# Antibody Fv designs against sulfur reduction protein DsrE

Target, DsrE from Pseudomonadota: MRLCLLINPTDHWQHAVKYAHQLAMATEDKHQLIGVFFYGTAANIITDSQEQSKWQSLAKTPLYICRTMMDDFKLSDESLEQAFTVIGMAPWIGLMEQADRIVEII

Starting Fv, with heavy (HC) and light (LC) chains each numbered sequentially: VH: QVQLVQSGAEVKKPGSSVKVSCKASGGSFINSATSWVRQAPGQGLEWMGGIIPIFGAINYAQKFQGRVTITADESTSTAYMELSSLRSEDTAVYYCARTRPRKYFGAFPYWGRGTLVTVSS VL: DIQMTQSPSTLSASVGDRVTITCRASEGIYSELAWYQQKPGKAPKLLIYKASYLESGVPSRFSGSRSGTEFTLTISSLQPDDFATYYCQQSVDFPFTFGGGTKVEIK

Predicted complex (target, then binder):
């Protein structure tokens, strides 16, 4: 099963991102995790080097940050690690539509 | 290693269509994006559009909207680009290029050798 | 569309020279930029991805860097195999776009 995780927090973004990381670690070996998508305030992972380092352990899983959120929040990618890819809305939608299942984490 | 084999050179008349094929071997065909990039004689590179085979066409450059169709056949691991209503300005080498499967899709480590399409009356 | 302005268009150099090629994006693209080398009659070859990461098998004399929306490809000591045309390409949004190219010629 081709699975992707959409992280779209409704409250503290750190809680959603940490929970999503635990879920990704638990599912990466059992399912084909084709991507993790950092939307809304989850784009703030770019400011947290410790959290980024945890996510880099998912060597087979692409990590995407929405360009629109980075633009809207005026986020700099100076601290962004190589594992993360910034993409705009058109490729964002195209990549998410590849999944058999999308699990939204709020 | 991914290898891309493109169909042979074609000579076409204005107003006709051309369909170029790009057969992939090695690596996962359905999990990587294929882009089509053309290069007119003595000119630079121009992205035309792309496809992820399991989903279908993911986008076309606005310049080619209505004239280009990009498709894929999973059973043969082949991507296709069809360009209609050809004009002399469409004379170019047409490349297919692919990303690594399940990896960063923004750069193309794999390229076909190109297909020369000549449009002349 | 995001326009990529590449300079110079042509550059004459000798073996052993340090060569610098620049590419400027018309808007912020973060580090989502690749560099390609192309020789006559051949397909482009990926050199650098994400502005600064060297593709496997590419000689270490090639390097990439970024300052804001300006990107630089450097060849520290030009070799005979390096006479070619170089292109940058952004991948932050569709359509993907290339710079106009820089031809590196023998002086």

All structures were computed, and every statement about binding rests on a prediction rather than a measurement.

## CDR-H2 and target Arg2

The first mutant, HC I54D, was expected to be a much stronger binder than the starting design. HC Ile54 had rested against target Arg2, whereas the aspartate hydrogen-bonded to it through its own backbone. Elsewhere, HC Asn31 reached the target's Lys60 and Pro62, HC Lys103 took over a bond to the target's Gln82 backbone from LC Lys50, and some contacts with target Thr85 were lost. An acid plausibly suited the neighborhood of an arginine, but no salt bridge appeared, so the gain may have come from the wider adjustment. This mutant became the running best.

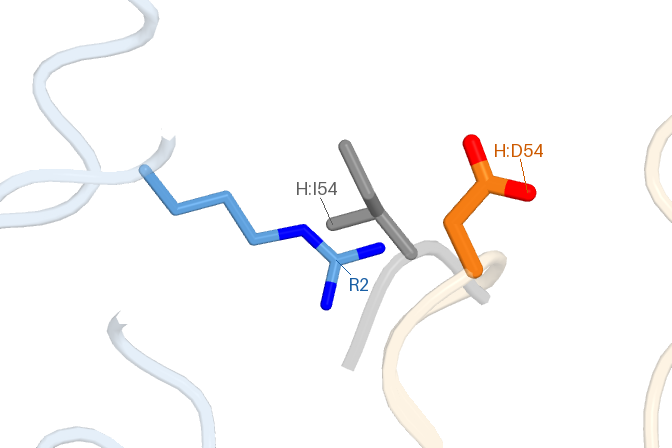
HC I54D beside target Arg2, with the old binder laid onto the new pose, the old side chain in gray, the new one in orange and target residues in blue. Throughout, dashed lines are the polar contacts of just the one model drawn; a bond that most other predictions lack is treated as absent in the text.

## Loops facing target residues 56–62 and 82–86

Combining HC I30D with HC K103I left predicted binding about the same. Neither residue at HC 30 held a lasting contact. HC Lys103 had hydrogen-bonded to the target's Thr85 and the backbone of Gln82 and Ala83, which isoleucine's side chain could not do. HC Asn31 also let go of target Lys60 and Pro62. These bonds seemed dispensable, and the pair was not kept.

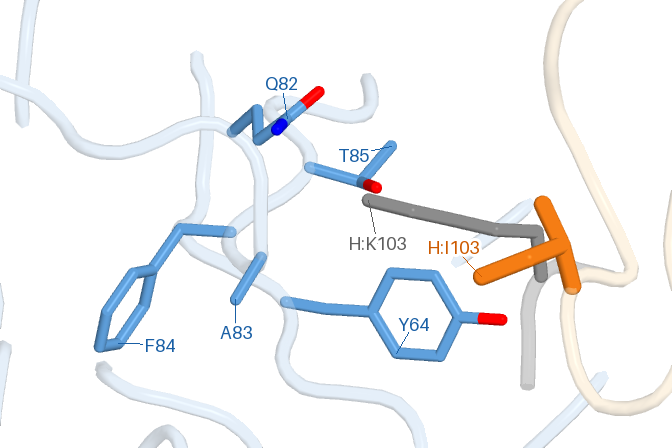
HC K103I with target Tyr64 and the stretch from Gln82 to Thr85.

LC E32Q together with LC Y53K also made no appreciable difference to predicted binding. LC Glu32 had lain against target Thr85 and Val86 and bonded to the Val86 backbone; glutamine kept only the side-on contact with Val86. At LC 53, lysine merely grazed target Gln82, where the tyrosine had rested. The running best stayed as it was.

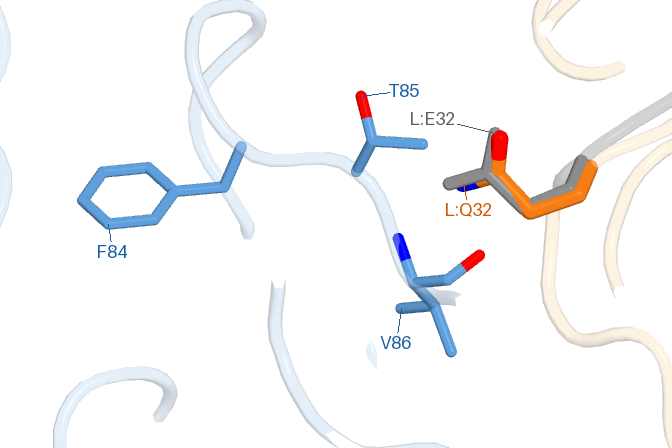
LC E32Q with target Phe84, Thr85 and Val86.

With HC F55V and HC R102N, predicted binding was again essentially unchanged. HC Phe55 had covered target Arg2, Ile34, Leu95 and Gln98. The smaller valine lost Leu95 and met Arg2 through a backbone hydrogen bond. HC Arg102 had bonded to the target backbone at Trp55, Gln56, Leu58 and Thr61, while the shorter asparagine bonded at Ala59 and stayed against Lys60. Neither large side chain appeared essential, and neither replacement was carried forward.

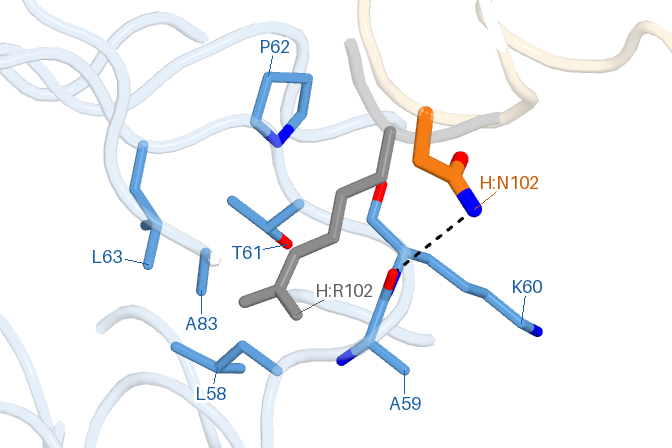
HC R102N with the target's Leu58–Leu63 stretch and Ala83.

## The nonpolar center and its rim

The mutant carrying HC Y104M and LC V92W was expected to be a far weaker binder. HC Tyr104 had sat among target Ile34, Pro62, Tyr64 and Leu95. LC Val92 had fitted against target Arg67, Val86 and Ile87, with a backbone-to-backbone bond to Gly88. The Fv now took a different pose, with the methionine at target Tyr19 and Gln22 and the tryptophan at His12, Gln14 and His15. Losing the ring or crowding the valine's site could each have upset the fit, and the pair was discarded.

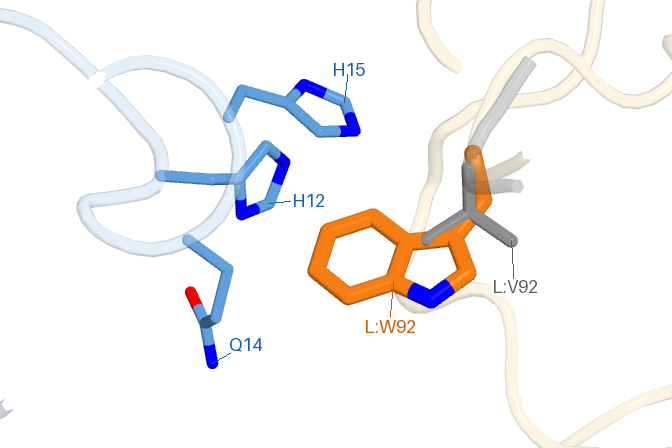
LC V92W with target His12, Gln14 and His15, the old binder laid onto the new pose.

HC N31R plus HC D54K reduced predicted binding. HC Asn31 had hydrogen-bonded to target Gln32 and the backbone of Leu33 and Lys60, but arginine only brushed Gln32. Lysine at HC 54 also went to Gln32, giving up the backbone bond to target Arg2, and HC Lys103 lost its hydrogen bonds. Added positive charge near the target's Arg2 and Lys60 may have been unfavorable, though neither replacement could be blamed alone. Both were dropped.

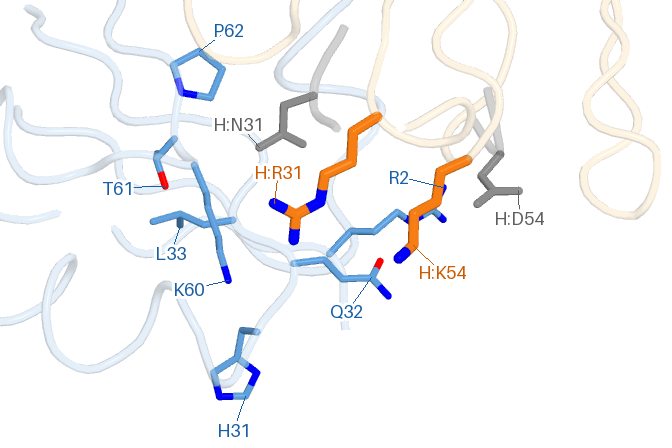
HC N31R and HC D54K with target Arg2, His31–Leu33 and Lys60–Pro62.

For HC F105Y, predicted binding fell sharply. The phenylalanine had nestled among target Tyr64, Ile87 and Pro91, whereas the tyrosine ended up against Arg67 and Val86. Contacts with target Lys60 and Gln82 were lost as well. A hydroxyl is costly to bury without a partner, so this largely nonpolar site probably could not accommodate it. Phenylalanine was retained.

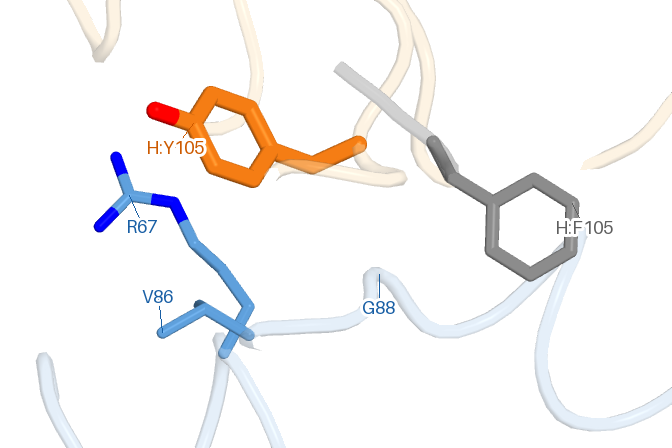
HC F105Y with target Arg67, Val86 and Gly88, the old binder laid onto the new pose.

HC F55W was expected to bind about as well as the running best. Tryptophan touched the same target residues as phenylalanine: Arg2, Ile34, Leu95 and Gln98. The larger ring evidently had room but found nothing new, and it was not adopted.

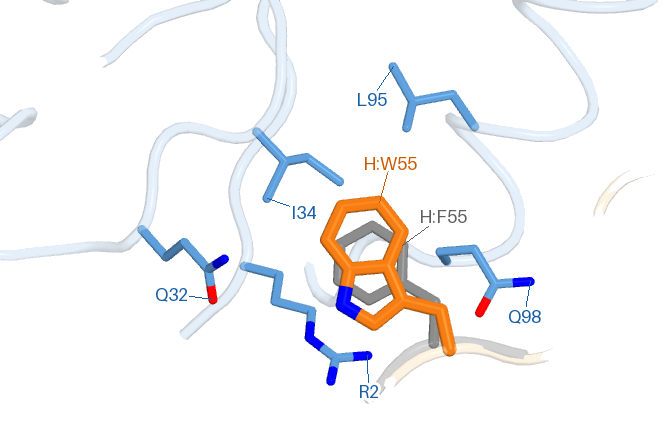
HC F55W with target Arg2, Gln32, Ile34, Leu95 and Gln98.

## Around CDR-L2 and CDR-L3

LC K50S gave a mutant expected to be a weaker binder. The lysine had hydrogen-bonded to the backbone of target Phe84; with serine, the pose changed and this position bonded to target Asp71. Lysine's reach may have helped to hold the original orientation, and it stayed in the running best.

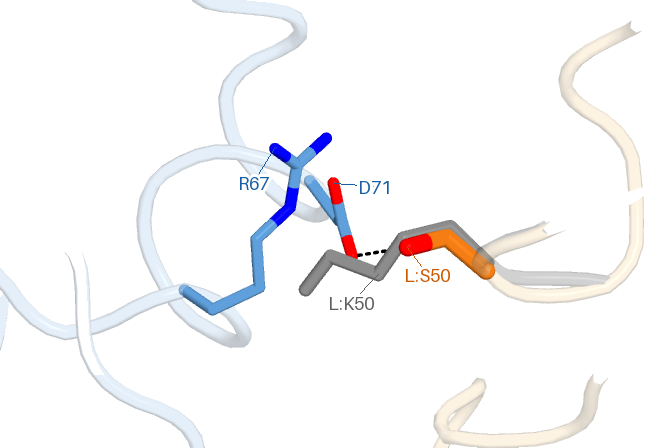
LC K50S with target Arg67 and Asp71, the old binder laid onto the new pose.

Pairing LC Y49N with LC D93E improved predicted binding. The framework tyrosine had hydrogen-bonded to target Gln82, which asparagine hardly reached. LC Asp93 had formed a salt bridge with target Arg67, whereas the longer glutamate lay against Ala90. LC Val92 also lost touch with target Val86. These changes, mostly losses, did not explain the gain, and neither replacement was tested alone. Both entered the running best.

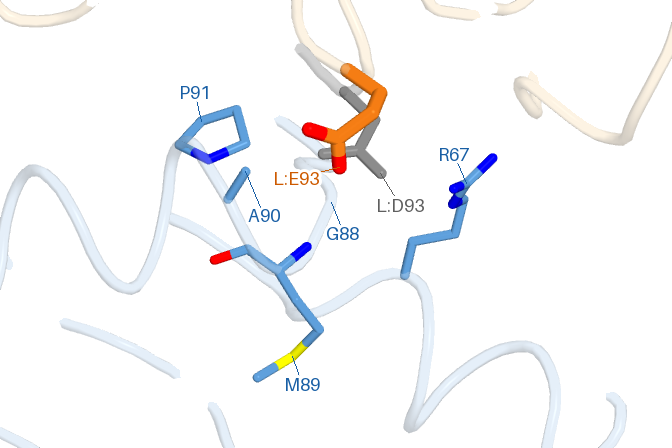
LC D93E with target Arg67 and Gly88–Pro91.

## CDR-H2 near target Gln98

Predicted binding held steady with HC F55L. Leucine kept phenylalanine's contacts with target Arg2, Ile34 and Gln98 and added a bond from its backbone to Arg2, while HC Ala57 came against Gln98. As with valine and tryptophan, the size of a nonpolar side chain here seemed to matter little. The replacement was set aside.

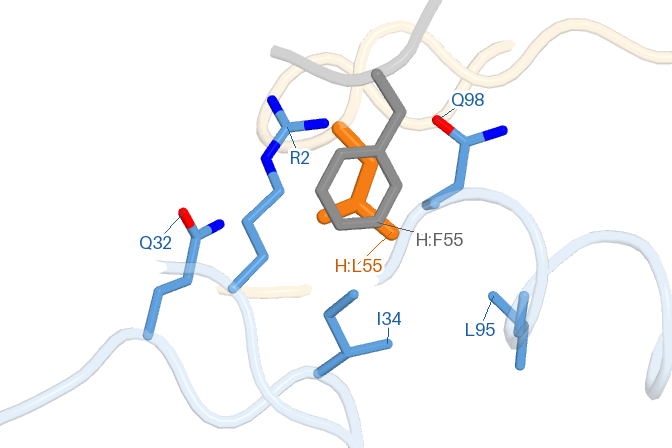
HC F55L with target Arg2, Gln32, Ile34, Leu95 and Gln98.

The HC F55R mutant was expected to be a stronger binder. Arginine gave up phenylalanine's contact with target Ile34 but still lay along Arg2 and Gln98, and it added a hydrogen bond to the Gln98 backbone and a salt bridge with Asp100. HC Ile52 and HC Ile58 also settled against the target helix at Gln98 and Gly94, respectively. The new polar bonds, unavailable to the nonpolar side chains tried here, probably outweighed the nearby like charge of target Arg2. This became the running best.

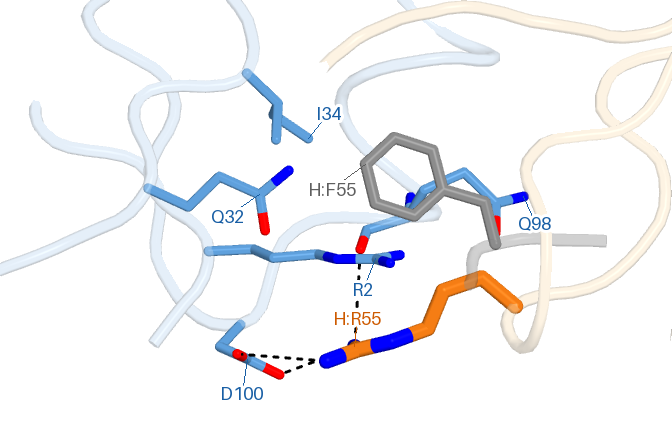
HC F55R with target Arg2, Gln32, Ile34, Gln98 and Asp100.

## CDR-H3 and the surrounding loops

On its own, HC R102N left predicted binding unchanged. Arginine's bonds to the target backbone at Gln56, Leu58 and Thr61 gave way to a bond at Ala59, and the contact with Lys60 persisted. LC Lys50 gained a bond to target Thr85. The arginine's network apparently contributed little on balance, and the running best stood.

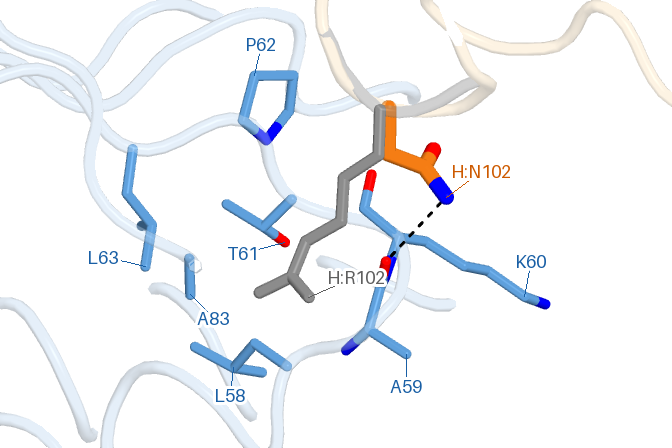
HC R102N with target Leu58–Leu63 and Ala83.

HC I30G with LC Y30F was expected to be neither stronger nor weaker as a binder. Glycine lost most of isoleucine's contact with target Gln32. Phenylalanine could not make tyrosine's hydrogen bonds to target Asp71, but its ring still lay among Arg67, Met70, Asp71, Asp77 and Val86. This suggested that the ring mattered more than the hydroxyl. The pair was not kept.

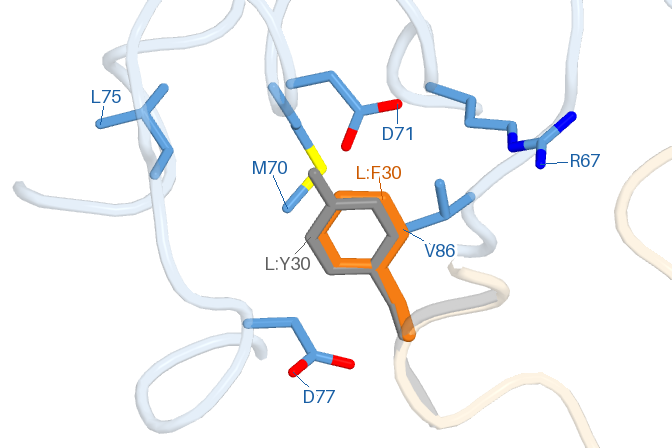
LC Y30F with target Arg67, Met70, Asp71, Leu75, Asp77 and Val86.

When HC F105W was combined with LC N49R, predicted binding was reduced. Tryptophan stayed against target Pro91 and Leu95 and formed hydrogen bonds with Tyr64 and the Pro91 backbone, but lost phenylalanine's snug contact with Tyr64 and Ile87. Arginine at LC 49 bonded to target Gln82, which asparagine had scarcely met. A poorer nonpolar fit at HC 105 would agree with the tyrosine result, although the arginine may have contributed. Neither was retained.

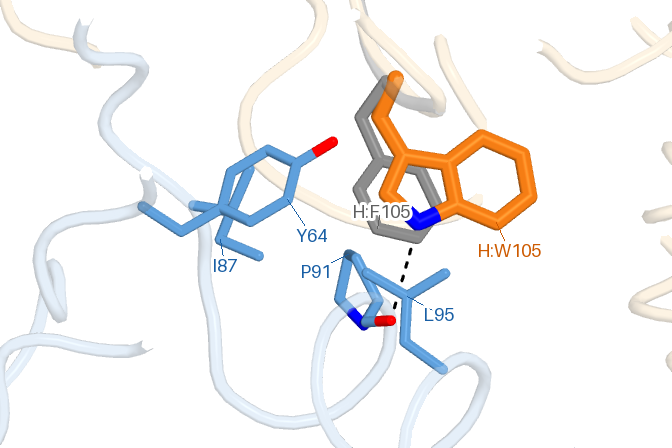
HC F105W with target Tyr64, Ile87, Pro91 and Leu95.

Reversing a charge with HC R102E had no clear effect on predicted binding. Glutamate lost arginine's bonds to the target backbone and only leaned on target Lys60, without a salt bridge, while LC Lys50 again bonded to target Thr85. With basic, neutral and acidic residues faring alike, this position looked permissive. Arginine remained.

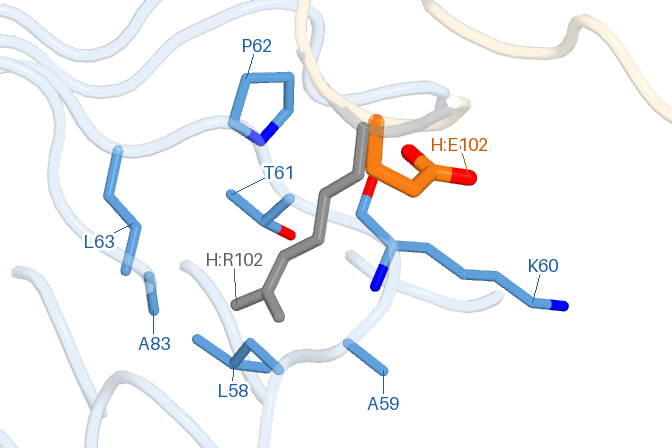
HC R102E with target Leu58–Leu63 and Ala83.

LC Y53R was expected to match the running best in binding. Arginine rested against target Gln82 as tyrosine had, suggesting that this contact needed no aromatic ring. It was not carried forward.

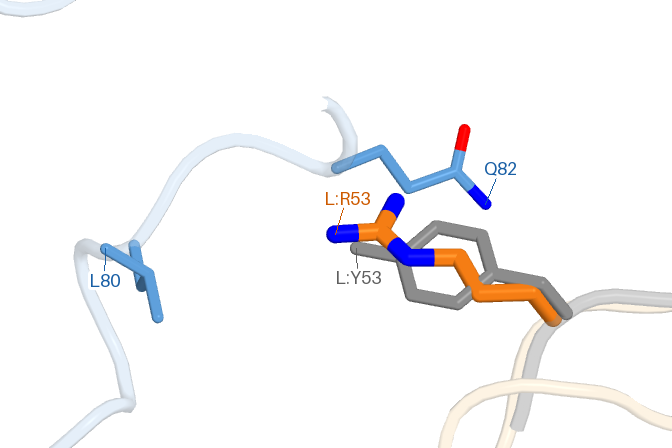
LC Y53R with target Leu80 and Gln82.

Predicted binding was likewise unchanged by HC I30H. Isoleucine had touched target Gln32, and histidine touched Lys60 instead. Together with the aspartate and glycine mutants, this suggested that little depended on HC 30, and isoleucine stayed.

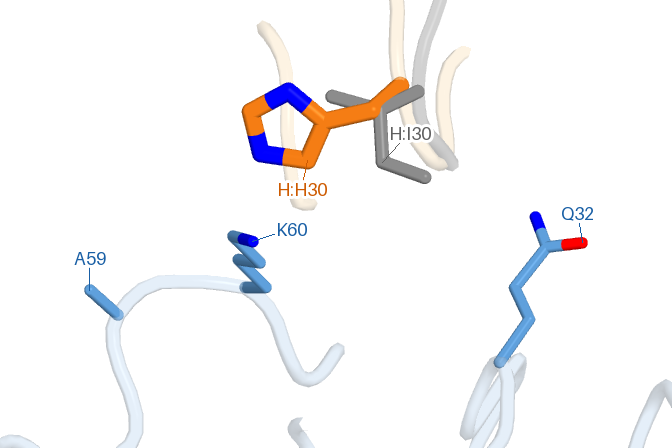
HC I30H with target Gln32, Ala59 and Lys60.

## The interface as a whole

The best design overall carried HC I54D, HC F55R, LC Y49N and LC D93E. It was expected to be a much stronger binder than the starting Fv, and its interface was modelled with confidence.

Its sequence: VH: QVQLVQSGAEVKKPGSSVKVSCKASGGSFINSATSWVRQAPGQGLEWMGGIIPDRGAINYAQKFQGRVTITADESTSTAYMELSSLRSEDTAVYYCARTRPRKYFGAFPYWGRGTLVTVSS VL: DIQMTQSPSTLSASVGDRVTITCRASEGIYSELAWYQQKPGKAPKLLINKASYLESGVPSRFSGSRSGTEFTLTISSLQPDDFATYYCQQSVEFPFTFGGGTKVEIK

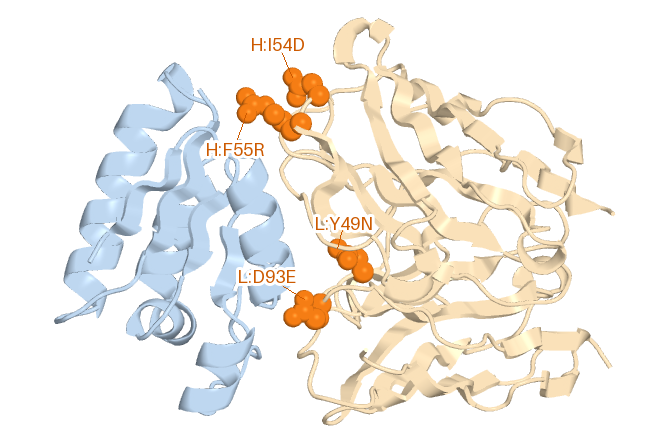
The final complex, with the target in pale blue, the binder in pale orange and the side chains that differ from the start as orange spheres.

At the center, the predictions favored phenylalanine at HC 105, against target Tyr64, Ile87, Pro91 and Leu95. They also favored keeping HC Tyr104 and the compact LC Val92, which were only replaced together. LC Phe94 and LC Phe96 added untested aromatic contacts at target Pro91.

Around this center, the favored side chains were polar: aspartate at HC 54 near target Arg2, arginine at HC 55 reaching target Asp100, and lysine at LC 50 reaching the target's Phe84 backbone. LC Asn49 and LC Glu93 were favored as a pair. The ring at LC 30 and the salt bridges from LC Glu27 to target Arg67 and from LC Arg66 to target Asp77 remained in the best model, though their worth was never isolated. HC 30, HC 102 and LC 53 tolerated varied chemistry without predicted gain.

The predictions argued against tyrosine at HC 105 and serine at LC 50. They also disfavored methionine at HC 104 with tryptophan at LC 92, basic residues at both HC 31 and HC 54, and tryptophan at HC 105 with arginine at LC 49.